# Nanobody design against an HdeA/HdeB family protein from Bosea

Target: MRRLAAALVSLAACSSLLHAQTAAPLDQQQFATACYAWRDHVLNAVRLNSGTGVLSADDASAMNGLTEILGKRCGGDDPQRMLHLFAVVLEALSDQGYQQ

Starting nanobody, numbered sequentially along the chain: QVQLVESGGGLVQPGGRLRLSCAASGFGPNPPAVQWYRQSPGTERELVAAILIRPDRPDYGDSVKGRFTISRDNAKTTVYLEMNSLKPEDTATYYCSAFDTDGEYWGRGTQVTVSS

All structures and binding outcomes here were estimated computationally, and none has been measured.

## Contacts of CDR2 and CDR3

Once P55D was introduced into the binder's CDR2, the predicted interaction with the target weakened. The proline had rested against target M63, A92 and Q96, whereas the variant could not be placed reliably. A carboxylate was probably a poor fit for this largely nonpolar spot.

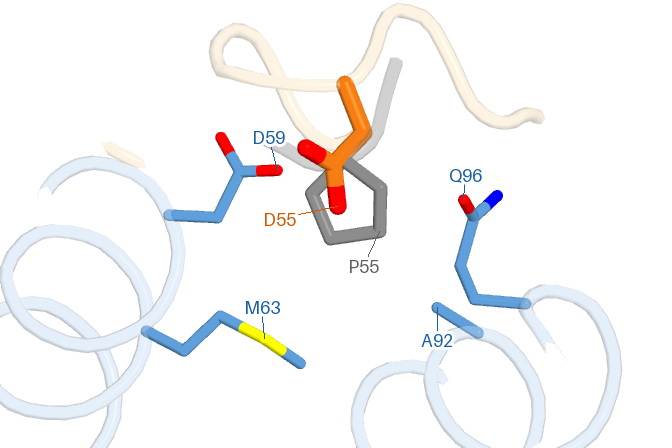
P55D laid onto the earlier pose near target D59, M63, A92 and Q96, with the old side chain gray, the new one orange and target residues blue. Throughout, dashed lines are the polar contacts of just the one model drawn; only those that persist from model to model count as bonds in the text.

The binder bearing E104Q in CDR3 was predicted to underperform the current lead, still the starting design. E104 had formed salt bridges with target R73 and R81, and no dependable pose emerged without it. Glutamine keeps the size but drops the charge, which suggested that the charge mattered.

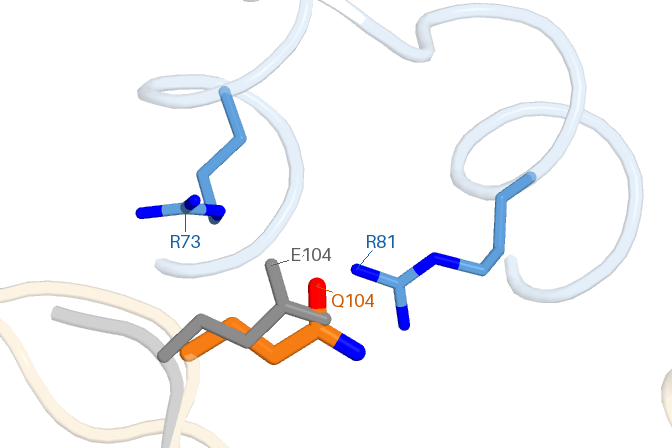
E104Q laid onto the earlier pose, with target R73 and R81.

Calculations indicated that P32R, L52F, F99R and T101I together disfavored complex formation. The original residues had all made nonpolar contacts, with F99 lying against target I69, L70, R73, M82 and L85. The variant's binding mode was uncertain. Arginines on this greasy surface were a plausible cause, but no replacement could be singled out.

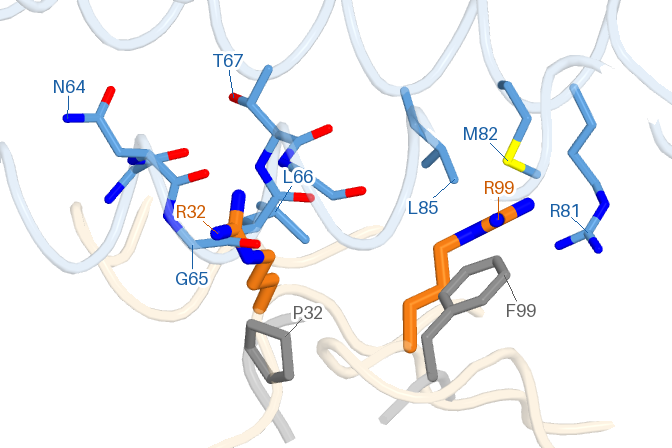
F99R and P32R laid onto the earlier pose, with target residues including L66, R81, M82 and L85.

## The helical face around target L66 and L85

With A33L in CDR1, the modelled interaction strengthened, and this design became the current lead. Alanine had touched only target L66, while leucine also reached L85. The larger side chain apparently filled space between these target leucines, outweighing the loss of binder F99's contact with target M82.

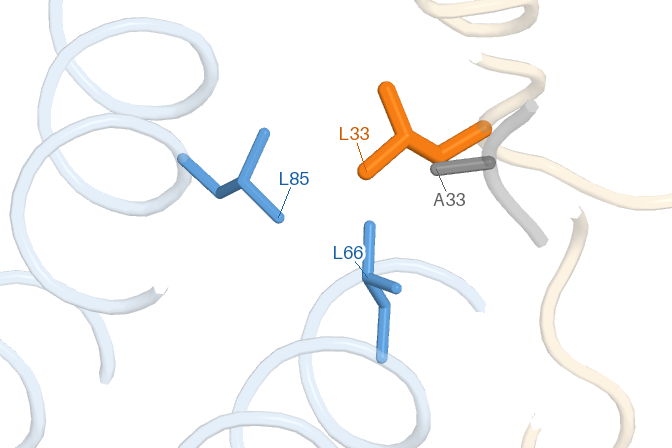
A33L with target L66 and L85.

The binder bearing F99Y, D100N, G103S and E104H fell far short of the current lead in the predictions and had no trustworthy pose. Binder D100 and G103 had contributed little contact. Likelier causes were the hydroxyl added among F99's mostly hydrophobic neighbors and the loss of E104's charge, though this step did not separate them.

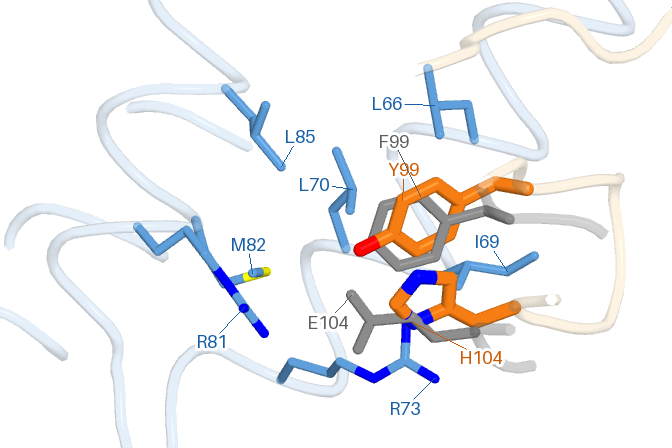
F99Y and E104H with target residues including L70, R73, R81 and L85.

Calculations indicated that L33F, L52D, F99R and G103E strongly disfavored the complex. Binder L33, L52 and F99 had covered hydrophobic target residues including L66, L85 and V89, and the variant found no clear position. Putting charges at two of these sites may have been costly, and the effect of the bulkier F33 remained unknown.

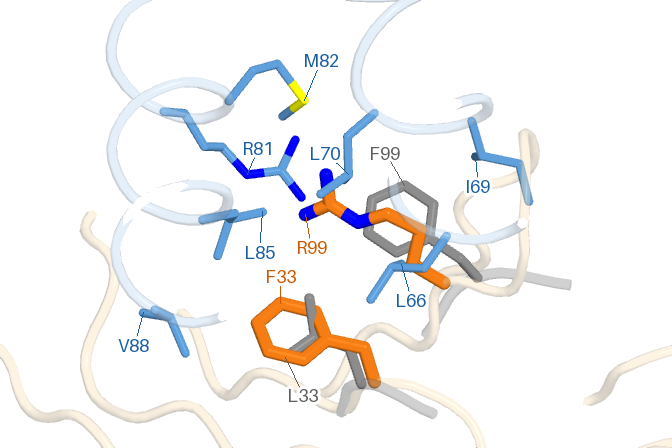
F99R and L33F laid onto the earlier pose, with target residues including L66, L70, L85 and V88.

## The polar edges

Once R57Y was introduced into CDR2, predicted binding strengthened, and the replacement was carried forward. Arginine had lain along target E91, A92 and D95, forming salt bridges with the acids. Tyrosine covered the same residues without those bridges, so a broad ring seemed to serve better here than a complementary charge.

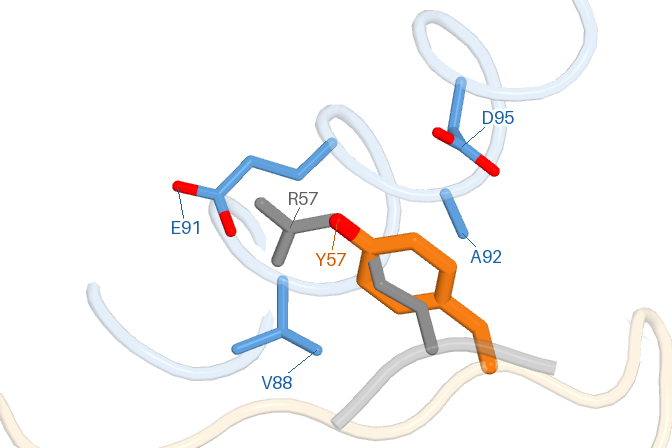
R57Y with target V88, E91, A92 and D95.

The binder bearing D100Q was computed to perform like the current lead, which stayed in place. Both side chains merely grazed target I69, consistent with a peripheral position, and a gained contact between binder R54 and target D59 brought no evident benefit.

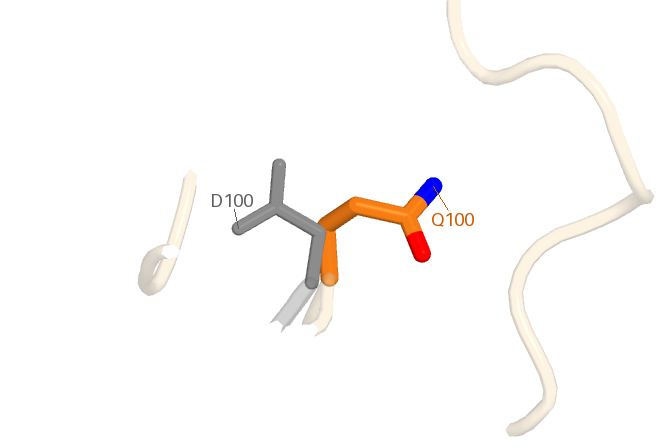
D100Q, with no target residue close enough to be drawn.

Calculations indicated that R54A, P55L, Y57K and D102E together disfavored binding. A54 lacked the salt bridge that R54 had made with target D59. Binder L55 kept target M63 but not Q96, and K57 left target E91 and D95 for A92 and Q96. E102 made no lasting contact, and binder L52 lost target V88. The CDR2 contacts had loosened overall, with no single replacement identifiable as the cause.

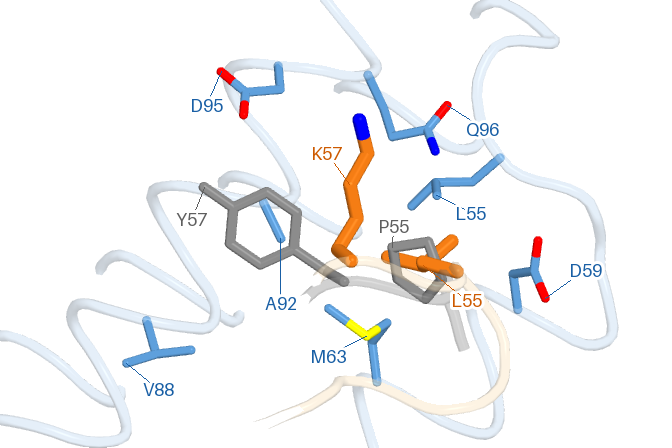
Y57K and P55L with target residues including M63, A92, D95 and Q96.

## CDR1 and the surrounding core

With Q35F, the predicted interaction weakened sharply, and no convincing complex was obtained. Glutamine had hydrogen-bonded to target R81 while lying against L85. Phenylalanine could not make that bond and may also have been too bulky.

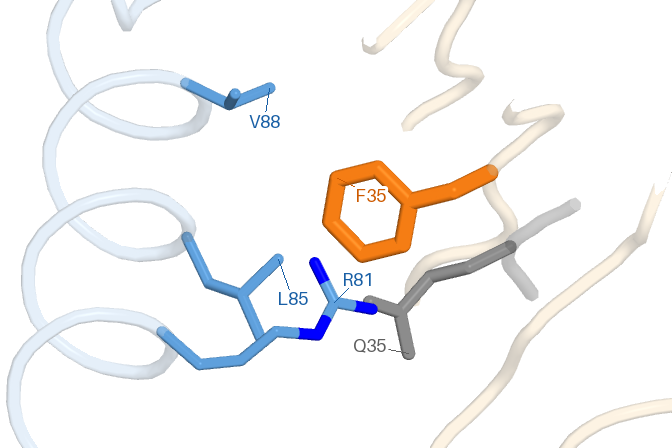
Q35F with target R81, L85 and V88.

The binder bearing P32L was predicted to outperform the current lead and took its place. Leucine kept proline's contact with target L66 and extended to A62, presumably burying more of the helix surface.

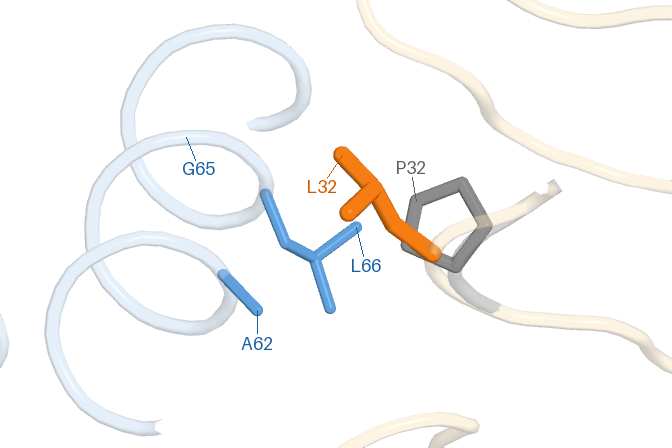
P32L with target A62, G65 and L66.

Calculations indicated that L52D, this time alone, strongly disfavored complex formation. Leucine had sat against target V88 and V89, but aspartate touched only A92, and binder P55 lost target M63. The valines appeared to need a hydrophobic partner, which a short, charged side chain could not provide.

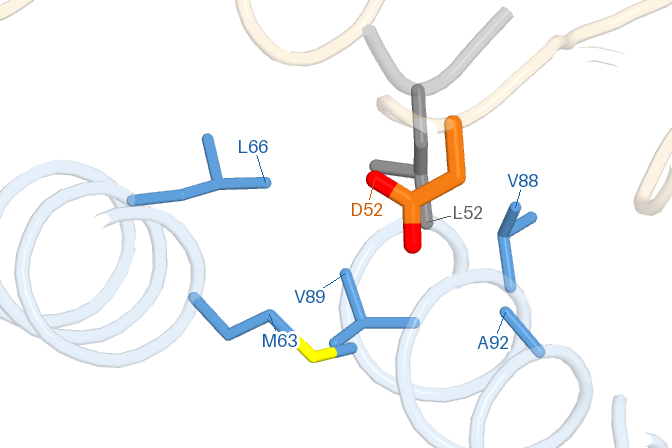
L52D with target M63, L66, V88, V89 and A92.

After T101S was introduced, the modelled interaction persisted essentially unaltered, and the current lead was retained. Threonine and serine each only brushed target I69, so the methyl group seemed dispensable.

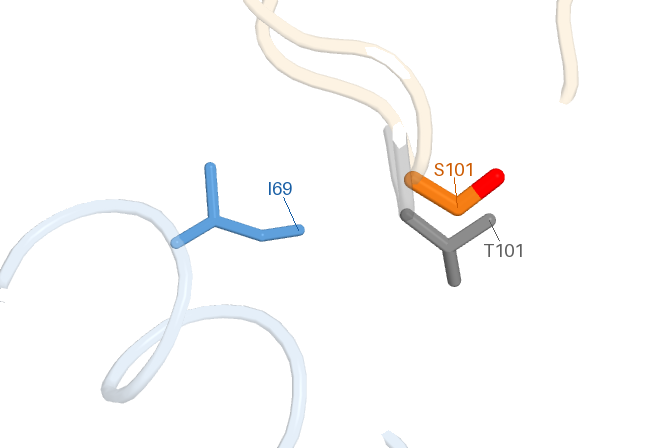
T101S with target I69.

The binder bearing L32I underperformed the current lead in the calculations. Both isomers touched target A62 and L66, so the contacts did not explain the drop. Isoleucine's branching next to the backbone may have suited the loop less well.

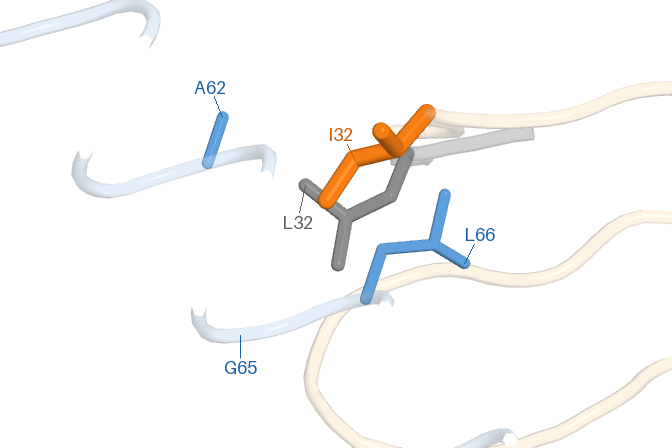
L32I with target A62, G65 and L66.

Calculations indicated that L32M was roughly neutral toward complex formation, and leucine stayed. Methionine gave up target A62 but lay along G65, L66 and I69. A flexible nonpolar chain could apparently cover a neighboring stretch of helix about as well.

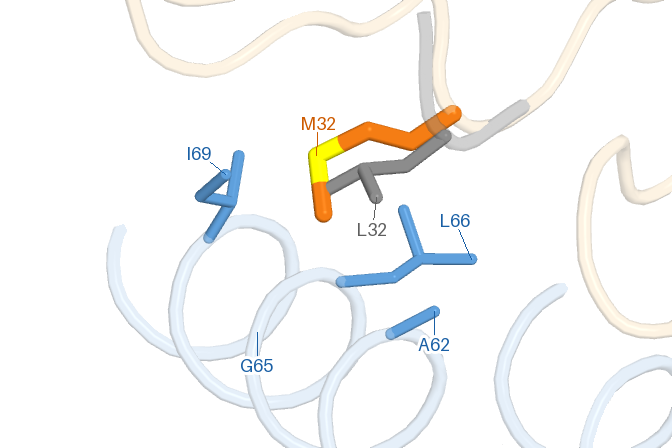
L32M with target A62, G65, L66 and I69.

## Around the CDR2 and CDR3 loops

Once L32T, P55R, D59L and S97G were introduced into the binder, predicted binding weakened greatly and the pose shifted. T32 no longer reached target A62, and R55 only skimmed the surface around target M63 and Q96. L59 kept target V88 and removed a like-charge pairing with E91, but lost a salt bridge to target R2. G97 gave up a faint contact with target R81. Binder Y37 also lost its hydrogen bond to target R81, and binder L52 slipped off target V88. These losses could not be traced to any one replacement.

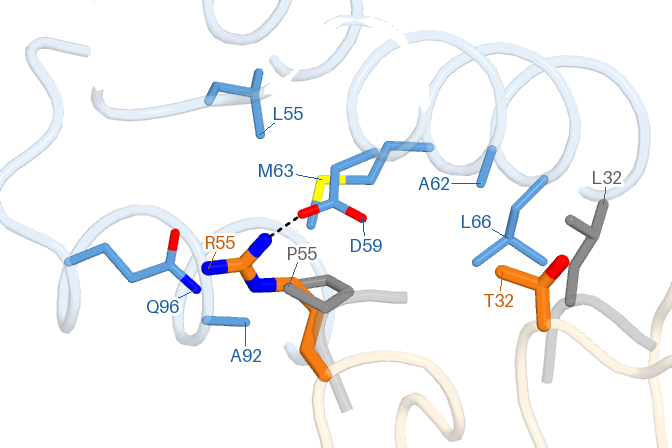
P55R and L32T with target residues including A62, M63, L66 and Q96.

The binder bearing P55L, D100T, T101S and G103D was predicted to outperform the current lead and replaced it. Binder L55 traded proline's packing for a backbone hydrogen bond to target Q96 and contact with Y98. D103 formed a salt bridge with target R73, and binder F99 gained target R81 and M82. T100 and S101 stayed at the fringe of target I69. Positions 55 and 103 were the likelier contributors, but neither replacement was tested alone, and P55L had also appeared in an unfavorable combination.

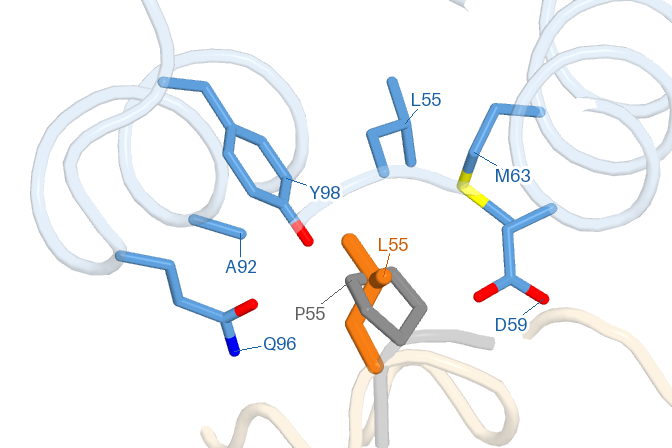
P55L with target L55, D59, M63, A92, Q96 and Y98.

## What the predictions favored

The best design overall carried P32L, A33L, P55L, R57Y, D100T, T101S and G103D. It had a confidently modelled interface and was predicted to bind far better than the starting nanobody.

Final design: QVQLVESGGGLVQPGGRLRLSCAASGFGPNPLLVQWYRQSPGTERELVAAILIRLDYPDYGDSVKGRFTISRDNAKTTVYLEMNSLKPEDTATYYCSAFTSDDEYWGRGTQVTVSS

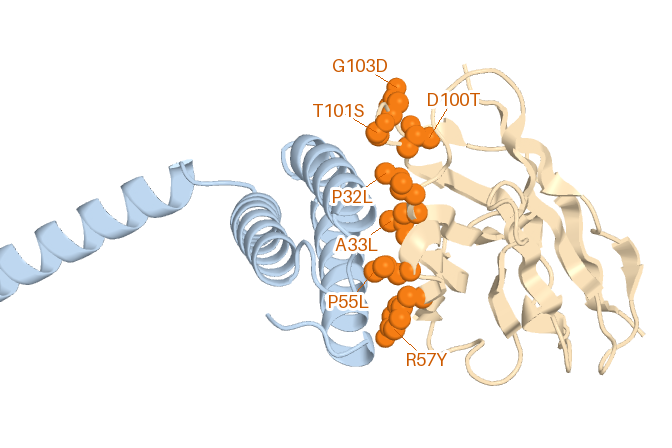
The whole final complex, with the target pale blue, the binder pale orange and side chains that differ from the start as orange spheres.

The predictions favored hydrophobic coverage of the target's helices. Leucine or methionine suited binder position 32 beside target L66, and leucine suited position 33 between target L66 and L85. Binder L52 covered target V88 and V89, while F99 spanned the patch around target I69, L70 and L85, although it was never varied alone. Tyrosine was preferred to arginine at position 57, and in the final model it also hydrogen-bonded to target D95.

Polar groups were favored where they had specific partners. Binder Q35 and Y37 hydrogen-bonded to target R81, E104 paired with target R73 and R81, D103 with target R73, and R54 with target D59. Binder positions 100 and 101 tolerated the polar replacements tried singly.

The predictions argued against aspartate at binder position 52 or 55, phenylalanine at 35, isoleucine at 32 and loss of the negative charge at 104.